Researcher: How does a nanobody grip a site where exposed hydrocarbon lies among charged side chains? The target is a DUF134 domain-containing protein from an Oscillospiraceae bacterium, possibly just one domain of it.

The target sequence is MPRPKKCRKVCRMPVADTFVANSAKGEAVVLTVDEYECIRLVDYQGFSQEQCAEYMQVSRATAQLICDTARKKLASALVNGYTIRIEGGDYHLCDGKETHCGCGGCQKYCQRKSDAE

The starting nanobody is EVQLVESGGGLVQTGGSLRLSCTASGSISSLDTMGWYRQVPGTQYELVAGIRDGDITAYEDSVKGRFTISRDNAKNTLYLQMNSLKPEDTGMYYCAGVRWNSPYDSWGQGTQVTVSS

The predicted pose of the binder on its target:
Amino acid sequence: MPRPKKCRKVCRMPVADTFVANSAKGEAVVLTVDEYECIRLVDYQGFSQEQCAEYMQVSRATAQLICDTARKKLASALVNGYTIRIEGGDYHLCDGKETHCGCGGCQKYCQRKSDAE
Amino acid sequence: EVQLVESGGGLVQTGGSLRLSCTASGSISSLDTMGWYRQVPGTQYELVAGIRDGDITAYEDSVKGRFTISRDNAKNTLYLQMNSLKPEDTGMYYCAGVRWNSPYDSWGQGTQVTVSS
């Protein structure tokens, strides 16, 4: 099977990659890194889905689908008591040279190692 | 685990119609988000239409009003009805889906759609 190339621009990796449920069994919902980024931009930063799409360098339809999928996964985790794991997805990190990385003043997190080299 | 197989592609004249089908070897209901993607050679895969849970849809702007995505869990099949086809719709069309607990998509092998003038 060929590997599809779907690259979404992401400002930075999430601070935590696991949110453990204190309830019963160890099933986990997986939020991919690009799904996490959609939630961060839209639901935390207040971007419209169109602004989110522009930032992540994807179509508006793609951003809508990713965000709707992410919201459903989060809702499912809350309702069913699933652990949330954040991993995977097709993405590339912001190179730290953009003036608008959509992080709400997170330029320090968007800095690249190129300054140190 | 879930294998996806596309069918229904072919050669059609401008203004014509095609119906793509994507049949799953496992239960399609385990795939929370599904979509049709297309690739013009040398480009990234672009979402054409997506569907979540069988009723929330997203369409790429250039196909809105002409294409309809639908999902029939009882027949284990995802559909894309393509009407008013244009030469710009030419490409390899892939069915893809993702499980809620996996960081990886399942993808089909693709079906060629060629729209002649």
């Amino acid at each position: 099977m060929p590997r599809p190339k779907k690259c979404r621009k992401v400002c930075r990796m999430p601070v935590a990659d696991t949110f453990v449920a204190n309830s019963a069994k160890g099933e986990a919902v997986v939020l991919t890194v690009d799904e996490y980024e959609c939630i961060r931009l839209v639901d935390y930063q207040g971007f419209s889905q169109e602004q989110c799409a522009e930032y992540m360098q994807v179509s508006r339809a793609t951003a809508q689908l990713i965000c709707d999928t992410a919201r459903k996964k989060l809702a499912s985790a809350l309702v069913n008591g699933y652990t949330i794991r954040i991993e995977g997805g097709d993405y590339h990190l912001c190179d730290g040279k953009e003036t608008h990385c959509g992080c709400g003043g997170c330029q320090k997190y968007c800095q690249r190692k190129s300054d140190a080299e | 685990e879930v294998q996806l197989v596309e069918s229904g592609g072919g050669l059609v004249q401008t203004g014509g119609s095609l119906r793509l089908s994507c049949t799953a070897s496992g239960s399609i209901s385990s795939l929370d988000t599904m979509g049709w993607y297309r690739q013009v050679p040398g480009t990234q895969y672009e979402l054409v239409a997506g569907i979540r849970d069988g009723d929330i849809t997203a369409y790429e702007d250039s196909v809105k009003g002409r294409f309809t995505i639908s999902r029939d869990n009882a027949k284990n099949t995802l559909y894309l009805q393509m009407n008013s086809l244009k030469p710009e719709d030419t490409g390899m069309y892939y069915c893809a889906g993702v499980r809620w607990n996996s960081p990886y998509d399942s993808w089909g092998q693709g079906t060629q759609v060629t729209v002649s003038s």

Modeller: All structures and binding effects here are computed, not measured. Numbering is sequential along each chain, with no antibody scheme. The target offers helical residues, including L65, D68, T69 and K72, a strand carrying A28, V29 and V30, and a basic N-terminal loop. Mutations are always in the binder, and each step is compared with the working design, the best so far.

Researcher: Take G50H and I56L in CDR2. G50 grazes target L65, and I56 grazes target D68. What happens?

Modeller: The pair is computed to be unfavorable, with no reliable pose. Histidine may need room that glycine leaves free, but I56L could also contribute.

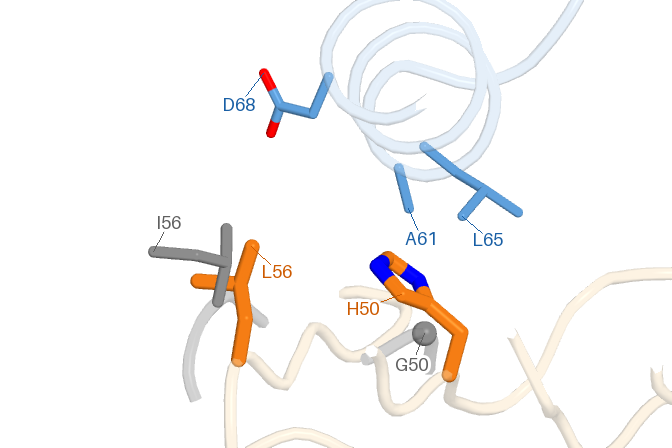
G50H and I56L near target A61, L65 and D68, with old side chains gray, new ones orange and target residues blue. Throughout, dashed lines are the polar contacts of just the one model drawn; the text goes by what most predictions agree on, which may be fewer bonds.

Researcher: And D53Y with T57F, also in CDR2? D53 forms a salt bridge with target K72, and T57's backbone hydrogen-bonds to target Q64.

Modeller: This is computed to be neutral, so the working design stays. Y53 packs on K72, perhaps making up for the salt bridge, and F57 keeps the backbone bond, which needs no particular side chain.

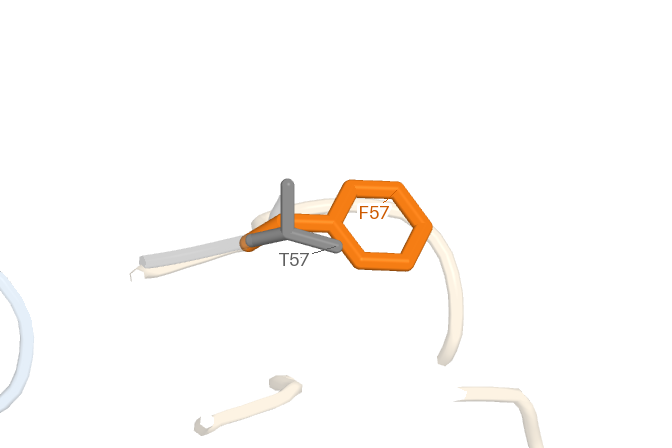
T57F, with no target residue near enough to draw.

Researcher: What about G50I and T57L, where G50 skims target L65 and T57 has that bond to Q64?

Modeller: They are computed to be strongly unfavorable, and the pose becomes uncertain. Since position 57 accepts phenylalanine in the earlier pair, crowding at 50 is the likelier cause.

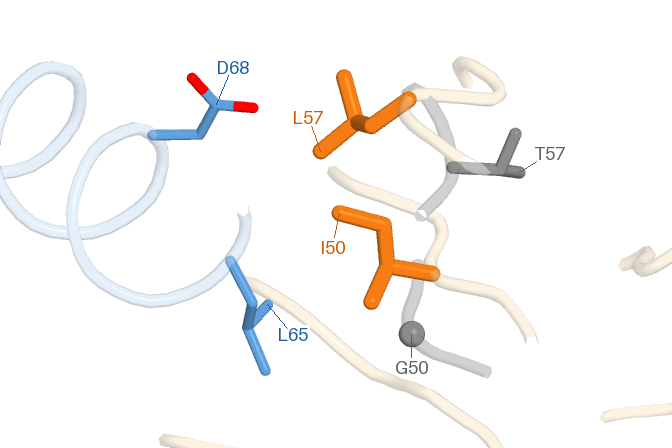
T57L and G50I beside target L65 and D68.

Researcher: Consider I56Y and A58L in CDR2. I56 hardly reaches target D68, while A58 rests on target A61 and Q64.

Modeller: The result is computed to be neutral, and neither is kept. Y56 hydrogen-bonds to Q64 and D68, and L58 adds packing on L65, but binder T57 loses its backbone bond. Gains and loss may cancel.

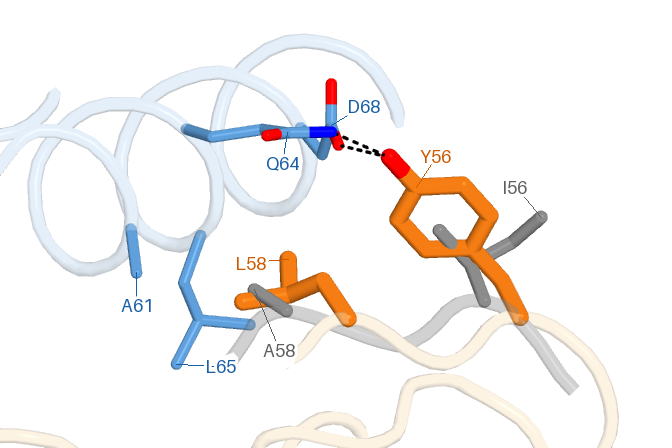
A58L and I56Y with target A61, Q64, L65 and D68.

Researcher: Now G50I comes with R52N. G50 brushes target L65, and R52, in CDR2, packs on target T69 and K72, close to the lysine's like charge.

Modeller: That is computed to be unfavorable by a large margin, without a dependable pose. Removing the positive charge does not rescue a design carrying I50, which again suggests limited space there.

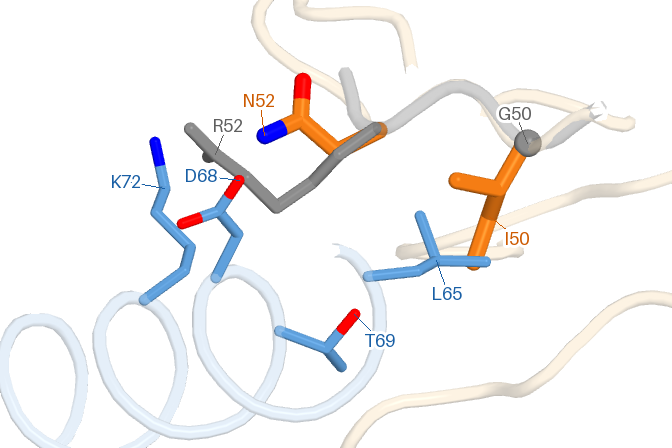
R52N and G50I laid onto the earlier pose, near target L65, D68, T69 and K72.

Researcher: In CDR3, how do N101M and P103H fare? N101 lightly touches target A28 and V30, and P103 packs on target V30 and E87.

Modeller: Together they are computed to be unfavorable, and no placement is trustworthy. Losing proline could loosen the loop, though the two effects cannot be separated.

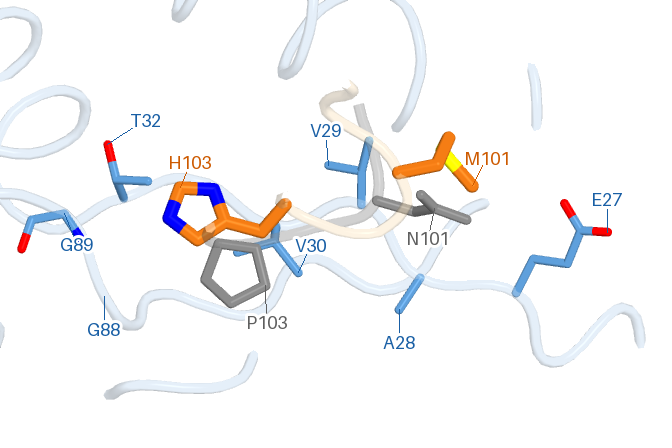
P103H and N101M by target A28, V29, V30 and G88.

Researcher: Suppose G50K joins P103G, altering the light touch on target L65 and the packing on V30 and E87.

Modeller: This step is computed to be strongly unfavorable, leaving the pose unresolved. Lysine may crowd position 50, while glycine gives up proline's rigidity and contact surface. Either could be responsible.

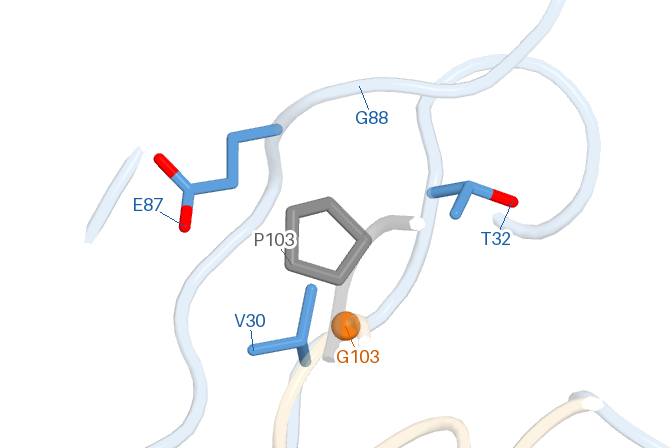
P103G laid onto the earlier pose, with target V30, T32, E87 and G88.

Researcher: What of T33I and D53Y? T33, in CDR1, packs on target L65 and hydrogen-bonds to T69, and D53 pairs with target K72.

Modeller: The combination is computed to be highly unfavorable, with no settled pose. Y53 is tolerated in an earlier pair, so suspicion falls on I33, which is bigger than threonine and lacks its hydroxyl.

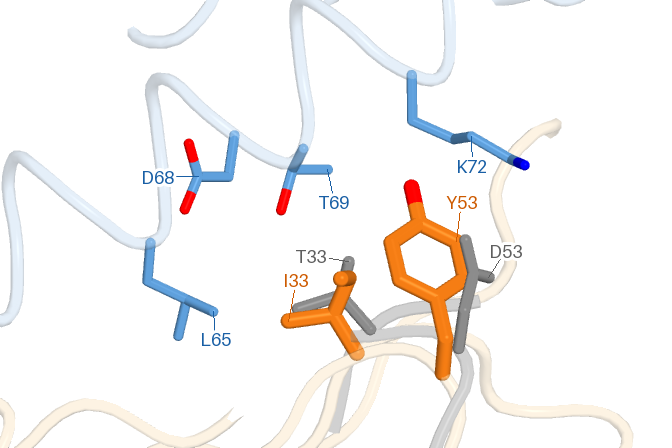
T33I and D53Y facing target L65, D68, T69 and K72.

Researcher: And T33W with D105S? T33 meets target L65 and T69, while D105, in CDR3, has no steady contact.

Modeller: These are computed to be strongly unfavorable, and the pose is unreliable. Tryptophan is plausibly too large to sit against the helix, although D105S is not cleared.

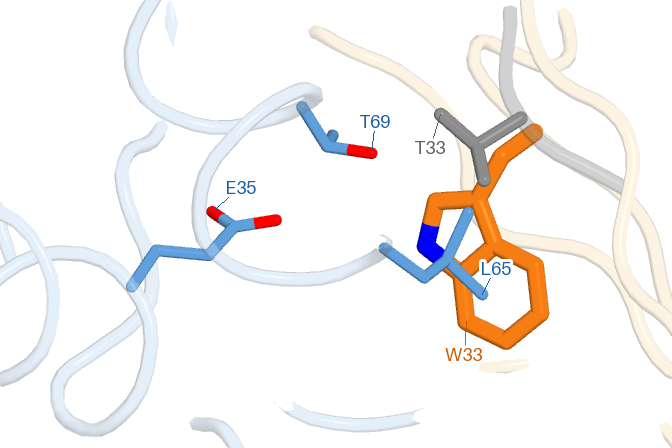
T33W near target E35, L65 and T69.

Researcher: Then T33V and W100M. T33 has those same contacts. W100, in CDR3, packs on target E27, A28, V29 and Y82, and bonds backbone to backbone with V30.

Modeller: The change is computed to be neutral and is not carried forward. V33 packs on L65 and T69. M100 keeps the V30 bond and packs on target K72 and K73. Valine is about threonine's size, so fit at 33 may matter more than the hydroxyl.

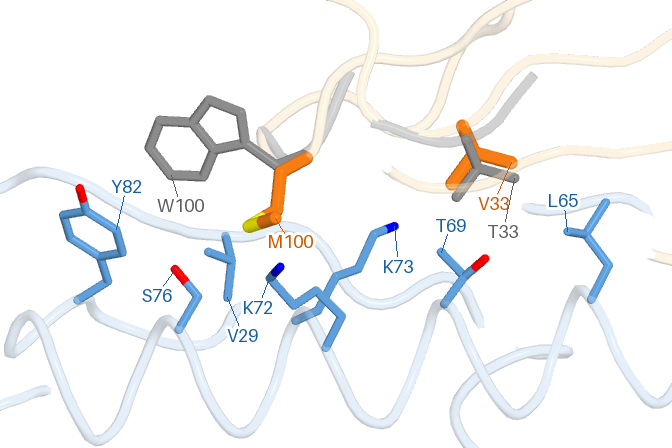
W100M and T33V among target V29, L65, T69, K72, K73 and Y82.

Researcher: How about R52E and S102A? R52 lies against target T69 and K72, and S102, in CDR3, just reaches target V30.

Modeller: They are computed to be heavily unfavorable, with no credible pose. Glutamate might attract K72, but target D68 is also nearby and could repel it. The part played by S102A is unknown.

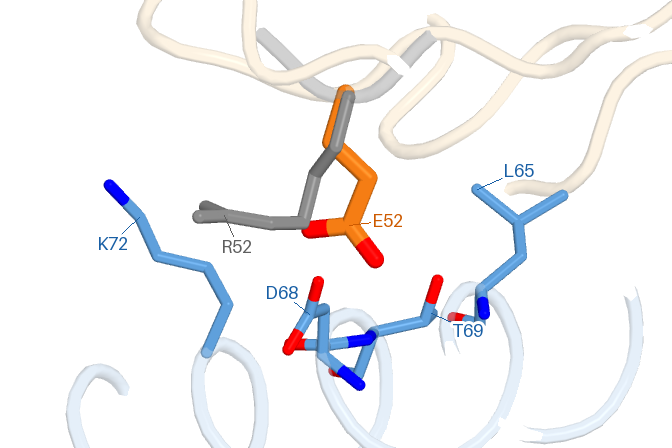
R52E laid onto the earlier pose, beside target L65, D68, T69 and K72.

Researcher: Next come T33R and D53W, replacing the threonine on target L65 and T69 and the aspartate paired with K72.

Modeller: This pair is computed to be unfavorable, again without a firm pose. Another large residue at 33 fits the crowding explanation, though the salt bridge is removed too.

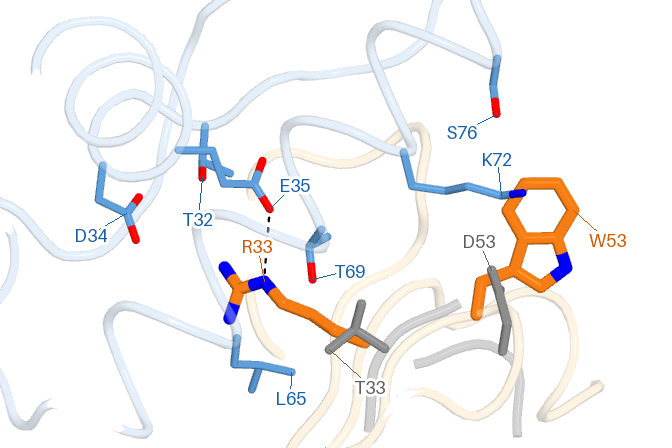
T33R and D53W near target E35, L65, T69 and K72.

Researcher: What do R52I and N101I do? R52 packs on target T69 and K72, and N101 grazes target A28 and V30.

Modeller: They are computed to be strongly favorable, and both enter the working design. I52 packs on target L65, D68 and T69, and I101 on target V29 and Y82. Binder I56 gains packing on D68 and K72, while W100 gains T69 but loses E27, V29 and its V30 bond. Covering nonpolar surface and removing repulsion near K72 probably help, but neither mutation can take the credit alone.

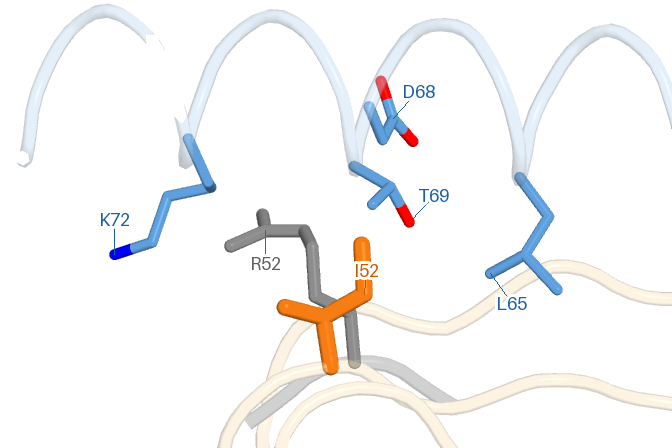
R52I against target L65, D68, T69 and K72.

Researcher: From there, take Y59V and I101M. Y59, in CDR2, makes a backbone hydrogen bond to target R60, and I101 sits on target V29 and Y82.

Modeller: This is computed to be favorable, so both are kept. V59 retains the bond, and M101 adds target A28 to its contacts. Binder W100 regains the V30 bond and packs on target S76. Flexible methionine may fit the strand better, which would point to P103H in the earlier pairing with N101M, though the background differs.

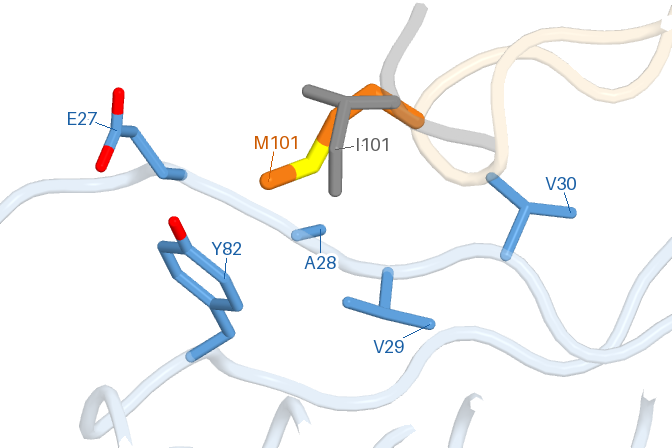
I101M with target E27, A28, V29, V30 and Y82.

Researcher: And I56V with D105S? I56 now packs on target D68 and K72. D105 now forms salt bridges with target R3 and K5, plus a backbone bond to R3.

Modeller: The outcome is computed to be neutral, leaving the working design unchanged. Neither new residue holds a steady contact, although binder T57 picks up packing on D68. The contacts do not explain why those losses cost so little.

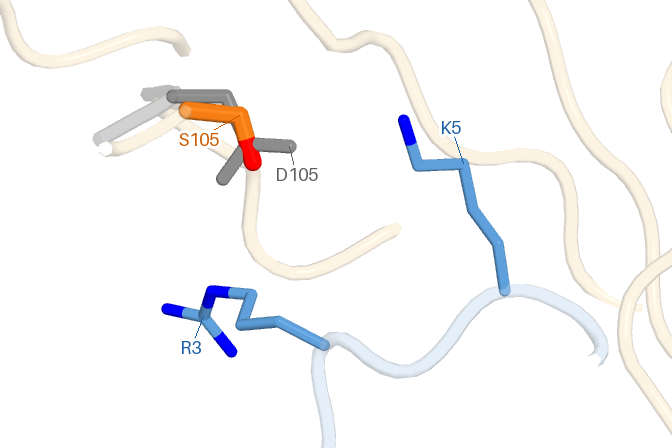
D105S near target R3 and K5.

Researcher: What about I52L and M101L? I52 covers target L65, D68 and T69, and M101 covers target A28, V29 and Y82.

Modeller: The two leucines are computed to be unfavorable and are dropped. L52 packs on D68 and K72 but leaves L65 and T69, and L101 loses A28. Binder T33 loses its bond to T69, and W100 its V30 bond and S76 contact. Shape seems to matter as well as hydrophobicity.

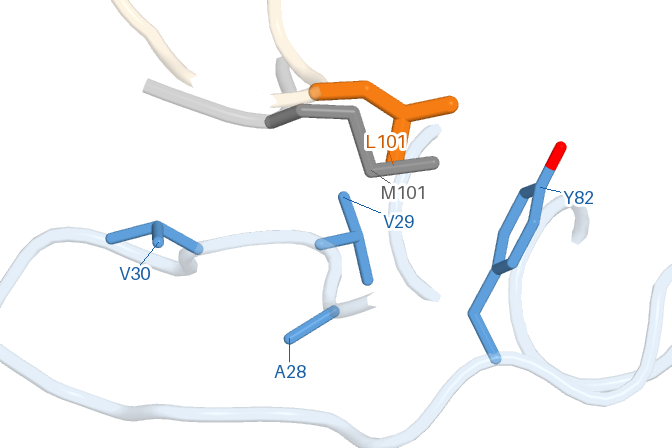
M101L beside target A28, V29, V30 and Y82.

Researcher: Consider D32A and D53E. Binder D32, in CDR1, has no stable contact, and D53 now only brushes target K72.

Modeller: This step is computed to be favorable, and both mutations are kept. A32's backbone hydrogen-bonds to K72, and E53 forms a salt bridge with it, plausibly thanks to its longer reach. Binder Y37 and Q44 gain contacts with target K5. Along the helix, T33 shifts its packing from L65 to T69, I52 loses T69 and A58 loses L65, so the gain may involve a broader resettling.

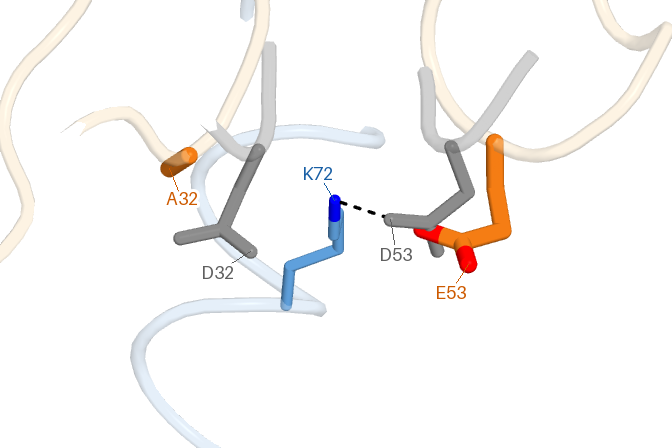
D53E and D32A by target K72, with the old binder laid onto the new pose.

Researcher: Which design comes out best overall?

Modeller: The one carrying D32A, R52I, D53E, Y59V and N101M. Its predicted binding is far better than the start's, and its interface is modelled with confidence.

Its sequence is EVQLVESGGGLVQTGGSLRLSCTASGSISSLATMGWYRQVPGTQYELVAGIIEGDITAVEDSVKGRFTISRDNAKNTLYLQMNSLKPEDTGMYYCAGVRWMSPYDSWGQGTQVTVSS

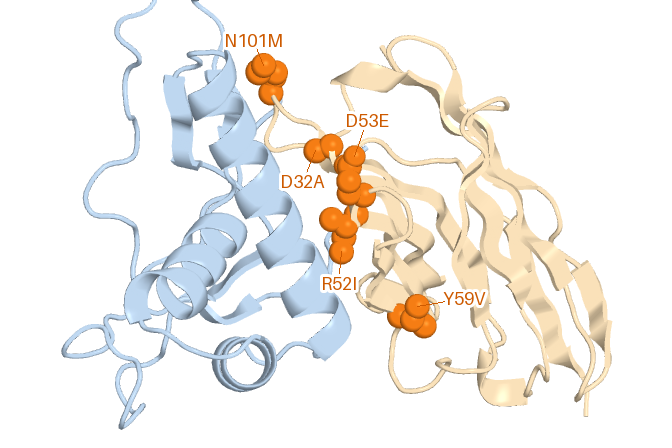
The whole final complex, with the target pale blue, the binder pale orange and side chains that differ from the start as orange spheres.

Researcher: So what does this target want from a binder?

Modeller: Reading from paired mutations, the predictions favor isoleucine at binder position 52 against target L65 and D68, glutamate at 53 reaching K72, and alanine at 32. Along the strand, they favor methionine at 101 over target A28, V29 and Y82, flanked by P103 and a backbone bond from position 100 to V30. In the framework, L47 packs on target A61, T62 and L65, while Y37, Q44, Y45 and W107 hold the basic N-terminal loop.

The predictions also favor keeping glycine at 50 and something threonine-sized at 33, whereas positions 56 to 58 appear more permissive. They argue against bulk at 33 or 50, replacing P103, charged or polar side chains at 52, and leucine at both 52 and 101.